# Side-chain changes in a minibinder against a DinB-like protein

The target was a DinB-like domain-containing protein from Actinomycetota, and the sequence used may represent a single domain of it.

Target sequence: MDPSFVADYRAATEDFLAAAALAEPADLDRRRAGGWSARQVIHHVADSETQSYARLRRLLAEPGTLIQGYDEGAWAACATLGYEELPVEHALDVIRAVRTASADLLERLAPEDLALEGRHSESGAYSVATWLETYTRHPREHARQLAEALAAPDGR

Starting minibinder, 68 residues: SNGIDFDGLLANPDFQFDTREILRRIRGVLDRADAKLRAGEMTEAEVQELRDAAQTLTNLLHRIAARR

Folding the sequences together gives this model.
């Protein structure tokens, strides 16, 4: 186990949750034209984390597994999924719970486990190392995106 | 004082305009939280959680700016 990558993965969770904590209720729906609001970003990250949860387990338990991509734009636009209306509290609970569970698995990895692979439907080889890089980076990218939405000009 | 040097952060030439706008928004959140604390509308613990979140986010913004 290399504590530095697990610590960095955990820190990325806290980076995202910090950005979300600074979202005052009145600003959750603020957005630039053509962009997402903080509310939409939070729901997207929650749904992305449910994908990450299953992907890690499949890579570890089912060598050669298919890692299916999904249309995140279609999910965000689906009215029933409520990205523009639902309170964010349960989405934030999902994010924290999923990433806590995933970090527990990451602490159990042997170094060679990082090379375990499946196949991504679009990009080919997809390893545990690929998973780790992706899901350490993405919440930080979305933390910045969330903060940008909160800082959108008054015209929105 | 909240321990975050907003004057220094806002003067940093490496930050782009959008990053400075984010920093100004963060400072506003903390100022409003301090006002709510004085008004009895927030607890000291709740305000401290916001200060910690602000420190975490400003650290992230620094790391992003350093990578360009």
């Amino acid at each position: 186990m290399d504590p530095s990558f697990v610590a960095d993965y955990r820190a990325a969770t806290e980076d995202f949750l910090a950005a979300a904590a600074l979202a005052e209720p009145a600003d959750l729906d603020r957005r630039r034209a053509g962009g997402w609001s903080a509310r939409q970003v939070i729901h997207h990250v929650a749904d992305s984390e449910t994908q990450s949860y299953a992907r890690l387990r499949r890579l570890l338990a089912e060598p050669g597994t298919l890692i299916q991509g999904y249309d995140e734009g279609a999910w965000a636009a689906c009215a029933t999924l409520g990205y523009e209306e639902l309170p964010v509290e349960h989405a934030l609970d999902v994010i924290r719970a999923v990433r806590t569970a995933s970090a527990d698995l990451l602490e159990r990895l042997a170094p060679e486990d990082l090379a375990l692979e499946g196949r991504h439907s679009e990009s080919g080889a997809y390893s545990v190392a690929t998973w780790l890089e992706t899901y350490t980076r993405h919440p930080r990218e979305h933390a910045r995106q969330l903060a940008e939405a909160l800082a959108a000009p008054d015209g929105r | 004082s909240n321990g975050i040097d907003f004057d220094g952060l806002l003067a940093n030439p490496d930050f782009q305009f959008d990053t400075r706008e984010i920093l100004r928004r963060i400072r506003g959140v903390l100022d409003r939280a301090d006002a709510k604390l004085r008004a009895g509308e927030m607890t000291e613990a709740e305000v401290q959680e916001l200060r910690d979140a602000a420190q975490t986010l400003t650290n992230l913004l620094h790391r992003i700016a350093a990578r360009r």

The site comprised two helical stretches of the target, Glu14 to Leu22 and Arg140 to Ala151, together with nearby residues from Ala23 to Arg32. It combined a nonpolar surface (Ala18, Ala19, Leu22, Ala147, Leu150) with acidic groups (Asp15, Glu24, Asp27) and basic ones (Arg140, Arg144). The binder faced it with helices 2 and 3.

All structures and outcomes here came from computation, and no affinity was measured. Each variant was built from and compared with the baseline, the best design up to that point. Changed positions always refer to the binder.

## 1. Asparagine 12 to serine

Changing asparagine 12 to serine sharply decreased predicted affinity. The variant could not be placed on the target with confidence. Asn12 lay in a loop and had no persistent target contact, so the interface did not explain the loss. Asparagine can stabilize turns, and an effect on the binder's own shape was one possibility. The starting design remained the baseline.

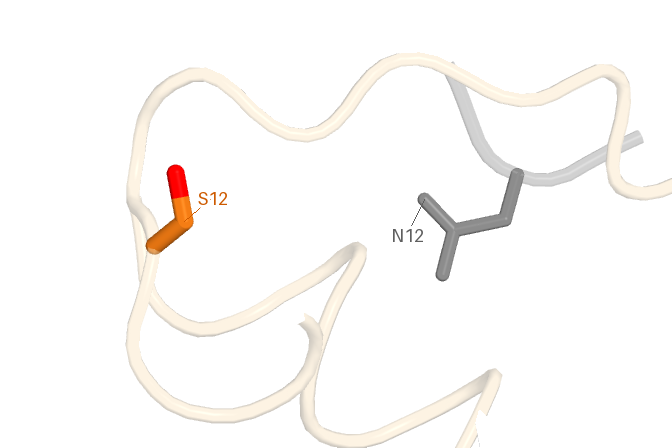
Asparagine 12 to serine, overlaid on the earlier pose, with the old side chain gray and the new one orange; target residues, blue in these close-ups, are too distant to appear. These views use one predicted model apiece and draw its polar contacts as dashes; a bond that most other predictions lack is treated as absent in the text.

## 2. Isoleucine 26 to leucine

With isoleucine 26 changed to leucine in helix 2, the design was predicted to bind much worse. Ile26 had only grazed target Leu22, whereas leucine packed against it, but binder Val29 lost its contact with target Glu24. Moving the side chain's branch point outward may have disturbed the seating of the helix. The change was discarded.

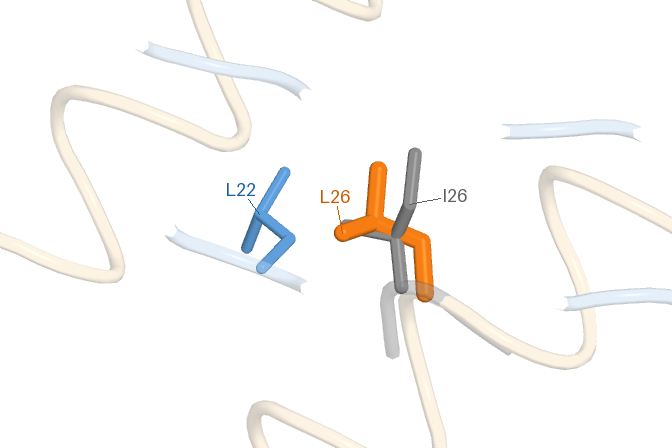
Isoleucine 26 to leucine, beside target Leu22.

## 3. Aspartate 18 to tyrosine, threonine 56 to arginine, arginine 63 to histidine

This variant combined aspartate 18 to tyrosine, threonine 56 to arginine and arginine 63 to histidine, and predicted affinity decreased. Asp18 had only skimmed target Arg32 and Arg144, while Tyr18 packed against target Glu148. Thr56 had rested on target Asp15 and Ala18; the longer Arg56 formed a salt bridge with Asp15, lay against Glu14 and hydrogen-bonded to the Ala11 backbone.

His63, however, lacked the salt bridge that Arg63 had made with target Asp15, and binder Thr19 lost its hydrogen bond to target Arg144. No single change could be blamed, and none was kept.

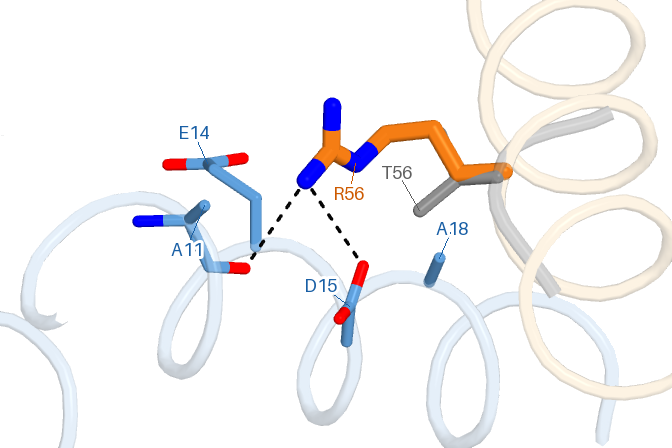
Threonine 56 to arginine, with target Ala11, Glu14, Asp15 and Ala18.

## 4. Alanine 53 to leucine

Predicted affinity fell steeply when alanine 53 was changed to leucine. Ala53, in helix 3, had set its methyl group against target Ala18 and Leu22, and the variant had no reliable bound position. The helices probably approached too closely here to admit a larger side chain. Alanine was retained.

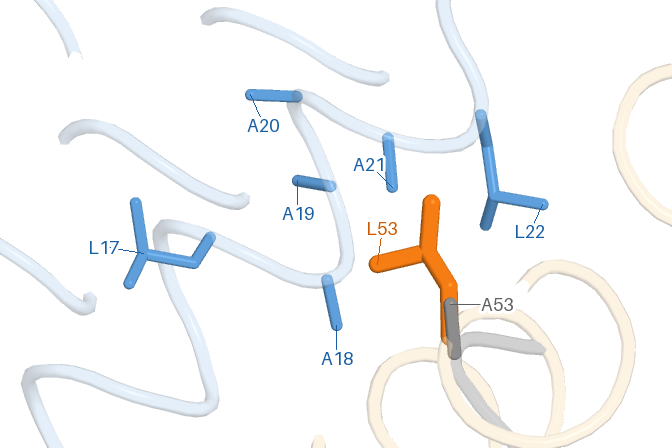
Alanine 53 to leucine, overlaid on the earlier pose beside target Leu17 to Leu22.

## 5. Glycine 8 to alanine

Changing glycine 8 to alanine increased predicted affinity. Neither residue kept contact with the target from this position in helix 1. Elsewhere, binder Arg25, Ile26 and Leu61 gained packing against target Asp27, Leu22 and Arg144, respectively. Alanine favors a helix more than glycine does, so a steadier fold may have benefited the interface indirectly. This variant became the baseline.

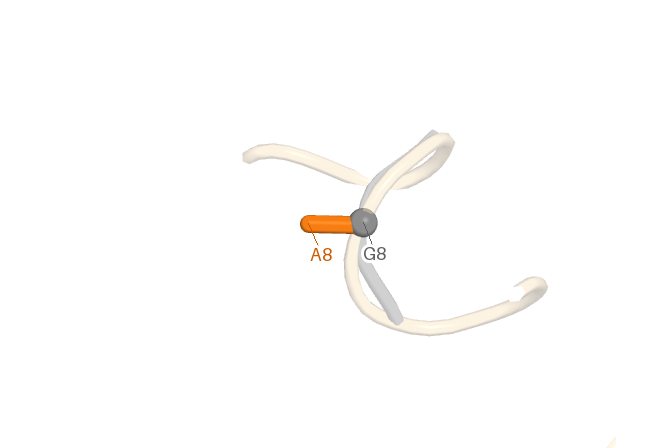
Glycine 8 to alanine, with no target residue near enough to draw.

## 6. Isoleucine 64 to glutamate

The variant carrying isoleucine 64 to glutamate was predicted to bind far better. Ile64, late in helix 3, had simply packed against target Arg144, whereas glutamate formed a salt bridge with it. A carboxylate plausibly suited this basic patch better than a hydrocarbon did.

Helix 2 contacts also shifted. Binder Arg25 gained a salt bridge with target Glu24 and a hydrogen bond to the Leu22 backbone. Binder Arg25, Ile26 and Val29 each lost some packing, and binder Asp18 came near the like-charged target Glu148. Glu64 joined Ala8 in the baseline.

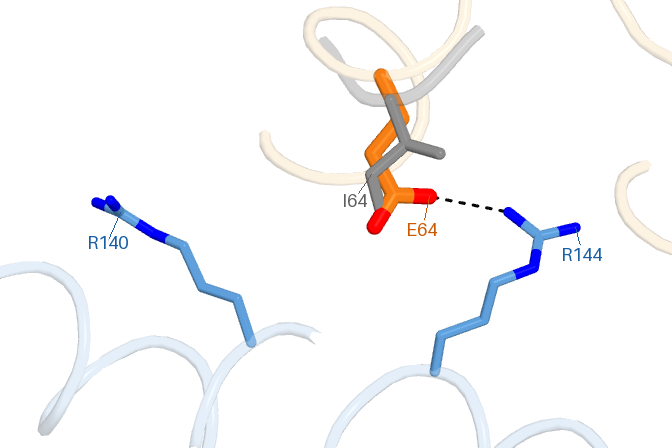
Isoleucine 64 to glutamate, with target Arg140 and Arg144.

## 7. Isoleucine 26 to valine

Changing isoleucine 26 to valine left predicted affinity essentially unchanged. Valine packed against target Leu22, which isoleucine only brushed in this baseline. Binder Thr56 gained contact with target Asp15, while binder Leu57 lost contact with target Ala19. Valine and isoleucine both branch at the beta carbon, which might explain why valine was tolerated and leucine, on an earlier baseline, was not. Ile26 stayed.

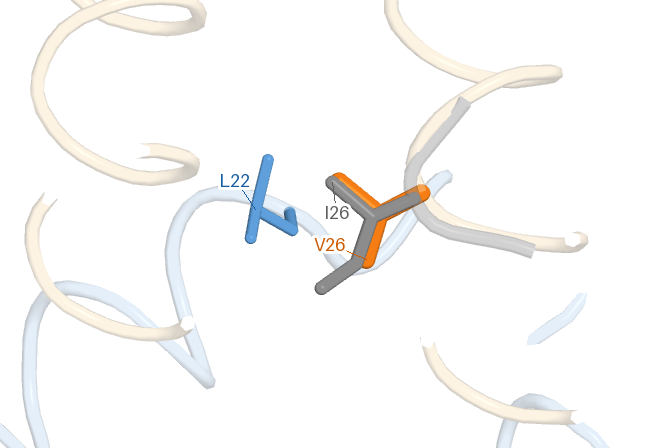
Isoleucine 26 to valine, beside target Leu22.

## 8. Asparagine 2 to histidine, threonine 19 to serine, glutamate 64 to isoleucine

Together, asparagine 2 to histidine, threonine 19 to serine and glutamate 64 to isoleucine greatly decreased predicted affinity. Position 2 stayed clear of the target. Ser19 made only marginal contact with target Arg144, to which Thr19 had hydrogen-bonded, and Ile64 returned to packing in place of the salt bridge. Binder Arg25 also lost interactions with target Leu22, Glu24 and Leu150.

Losing two polar partners of Arg144 was a likely cause, consistent with variant 6, although the changes were not separated here. The baseline stood.

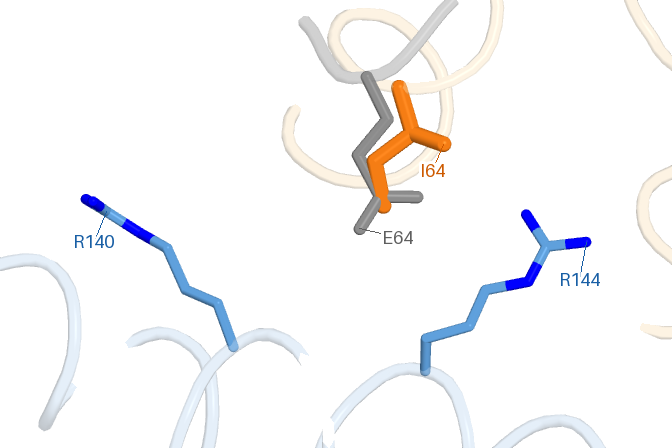
Glutamate 64 to isoleucine, with target Arg140 and Arg144.

## 9. Alanine 54 to serine

Substituting alanine 54 to serine gave a design predicted to bind much worse. Ala54 had made only glancing contact with target Leu22, yet no dependable complex emerged with serine. That contact alone hardly explained the result. A hydroxyl group may have been unwelcome in a tight nonpolar space, or serine may have weakened helix 3. Alanine was kept.

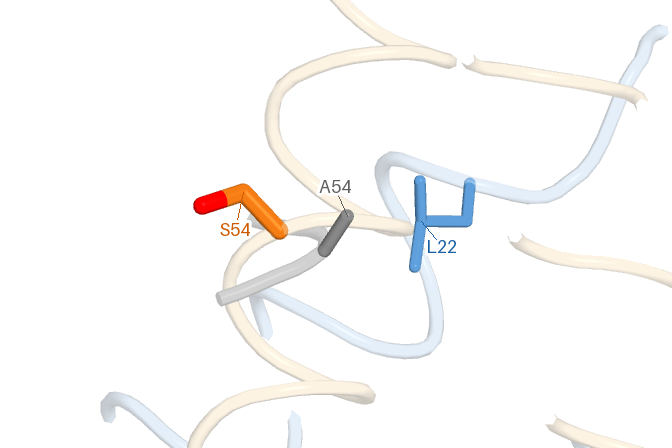
Alanine 54 to serine, overlaid on the earlier pose near target Leu22.

## 10. Threonine 19 to glutamate, arginine 25 to tyrosine, leucine 60 to phenylalanine

Predicted affinity increased with the combination of threonine 19 to glutamate, arginine 25 to tyrosine and leucine 60 to phenylalanine. Glu19 replaced a hydrogen bond to target Arg144 with a salt bridge and packing, giving that arginine a second acidic partner. Phe60 kept leucine's contacts with target Asp15 and Arg140 and also reached Arg144.

Tyr25 gave up arginine's salt bridges with target Glu24 and Asp27. Instead it hydrogen-bonded to Asp27 and the Glu24 backbone and packed against Asp27 and Leu150, so its ring and hydroxyl appeared to suit this mixed surface. Binder Val29 regained contact with target Glu24, although binder Arg68 now lay near the like-charged target Arg144. This variant could not apportion the gain, and all three changes were carried forward.

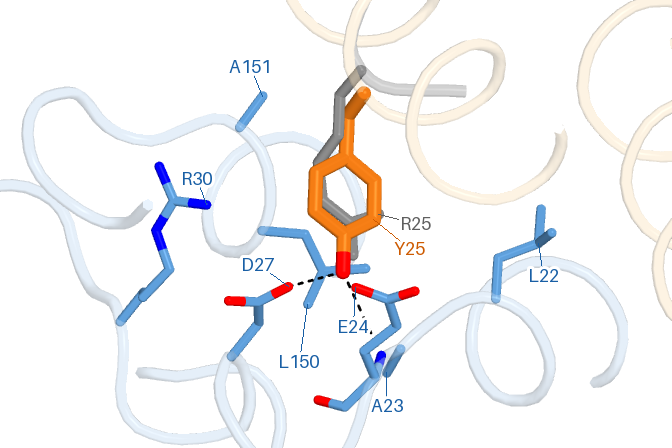
Arginine 25 to tyrosine, with target Leu22, Ala23, Glu24, Asp27, Arg30, Leu150 and Ala151.

## 11. Tyrosine 25 to leucine, arginine 32 to glutamine, alanine 53 to tryptophan

A variant with tyrosine 25 to leucine, arginine 32 to glutamine and alanine 53 to tryptophan was predicted to bind far worse. Its position on the target was too uncertain to assign contacts. Leucine lacked tyrosine's hydrogen-bonding hydroxyl, and glutamine lacked the charge with which binder Arg32 had paired with target Glu24. Given variant 4, crowding by Trp53 might have been sufficient, but it was not tested alone. All three changes were dropped.

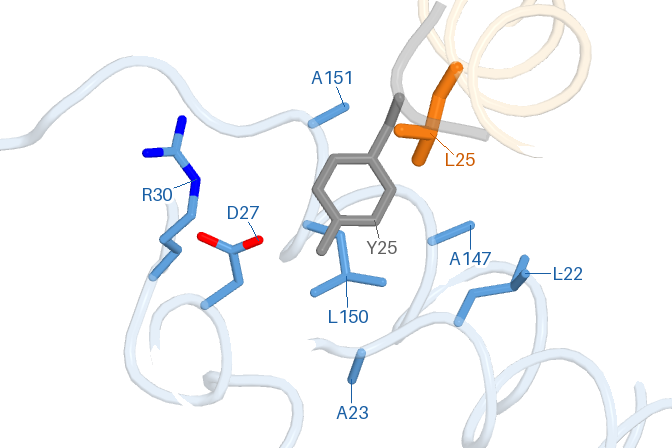
Tyrosine 25 to leucine, with target Leu22, Ala23, Asp27, Arg30, Ala147, Leu150 and Ala151.

## 12. Phenylalanine 60 to leucine

Reverting phenylalanine 60 to leucine made little difference to predicted affinity. Leucine still packed against target Asp15 and Arg140 and lost only the contact with Arg144. The ring therefore seemed dispensable, suggesting that the gain in variant 10 came mainly from Glu19, Tyr25 or both. The baseline kept Phe60.

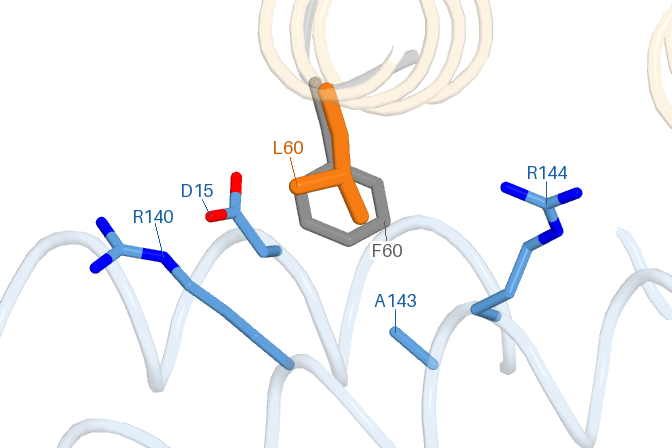
Phenylalanine 60 to leucine, with target Asp15, Arg140, Ala143 and Arg144.

## 13. Leucine 61 to serine

Changing leucine 61 to serine decreased predicted affinity. Leu61 had lightly touched target Arg144, and serine made no lasting contact. Binder Glu64 also lost its salt bridge with that arginine, suggesting that leucine helped hold the end of helix 3 in position. Leu61 was retained.

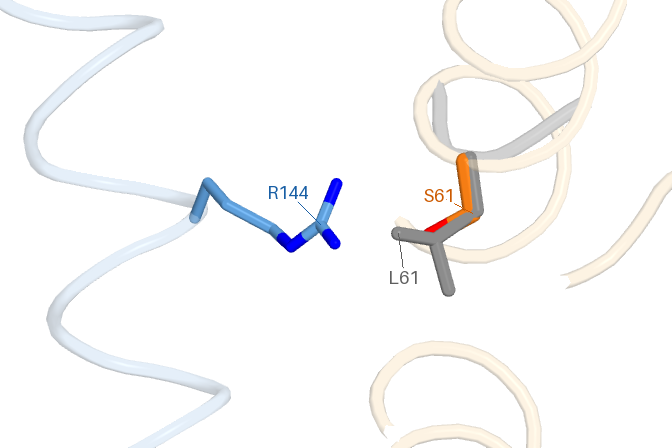
Leucine 61 to serine, near target Arg144.

## 14. Arginine 63 to lysine

With arginine 63 changed to lysine, the design was predicted to bind about as well as the baseline. Arg63 had formed a salt bridge with target Asp15 while lying close to the positive target Arg140. Lysine maintained neither interaction, so the lost attraction and relieved repulsion may have roughly cancelled. Arg63 remained.

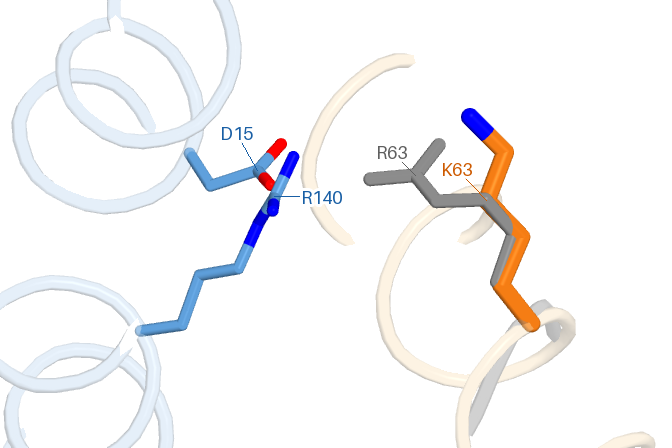
Arginine 63 to lysine, with target Asp15 and Arg140.

## 15. Valine 29 to leucine, alanine 53 to leucine, alanine 54 to valine

Combining valine 29 to leucine, alanine 53 to leucine and alanine 54 to valine caused a large decrease in predicted affinity. No binding arrangement could be assigned reliably. In the baseline, Val29 had rested on target Glu24, and both alanines had faced target Leu22. Each change added bulk, and crowding was a plausible cause. Leu53 had been damaging alone, so little could be concluded about the other two. None was adopted.

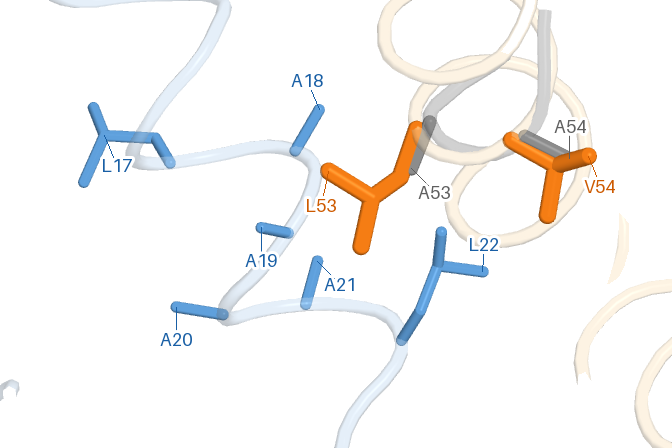
Alanine 53 to leucine and alanine 54 to valine, overlaid on the earlier pose beside target Leu17 to Leu22.

## 16. Glutamate 19 to lysine

The charge reversal glutamate 19 to lysine was predicted to bind worse. Glutamate's packing and salt bridge with target Arg144 gave way to two neighboring positive charges. Binder Phe60 also lost contact with Arg144, and binder Asp18 lost a salt bridge with target Arg32. Repulsion was the likely explanation, and Glu19 was kept.

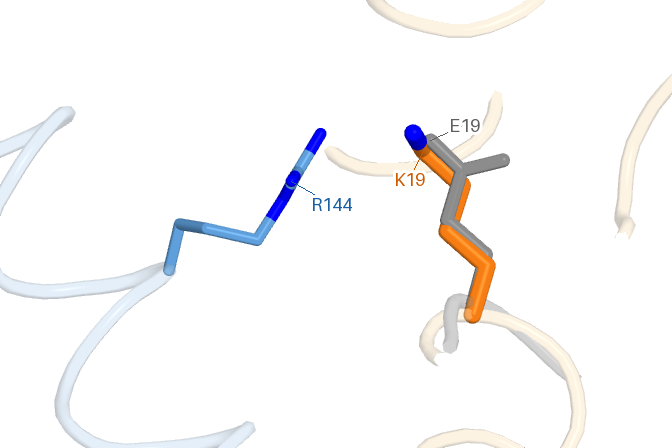
Glutamate 19 to lysine, beside target Arg144.

## Final design and site preferences

Variant 10 was the best design overall, carrying Ala8, Glu19, Tyr25, Phe60 and Glu64. It was predicted to bind far better than the starting design, and its interface was modelled with confidence.

Final sequence: SNGIDFDALLANPDFQFDEREILRYIRGVLDRADAKLRAGEMTEAEVQELRDAAQTLTNFLHREAARR

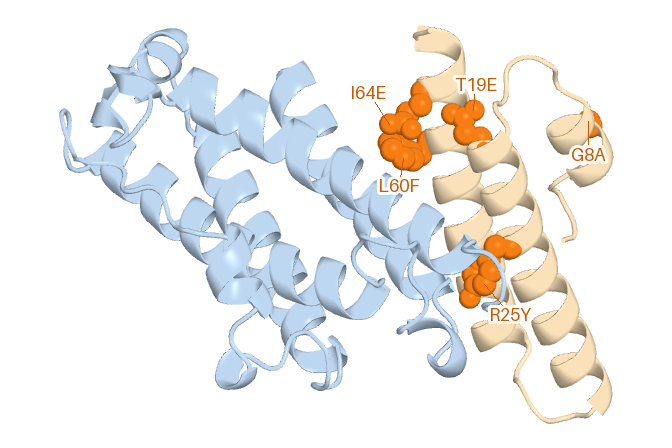
The final complex, with the target pale blue, the binder pale orange and side chains that differ from the start shown as orange spheres.

The predictions favored acidic partners for target Arg144, most clearly at binder position 64 and also at 19, where lysine was unfavorable. Around target Ala18, Ala19 and Leu22, they favored a close nonpolar fit, with alanine at binder positions 53 and 54, isoleucine or valine at 26, and Thr56 and Leu57 alongside.

In the best model, binder Ile22 covered target Ala147 and Glu148, Tyr25 spanned target Asp27 and Leu150, and Val29 and Arg32 engaged target Glu24, though none of these was tested alone. Position 60 accepted leucine or phenylalanine, and position 63 arginine or lysine.

The predictions argued against added bulk at 53, leucine at 26, and serine at 54 or 61. Away from the interface, they favored Ala8 and Asn12, probably for their support of the binder's fold.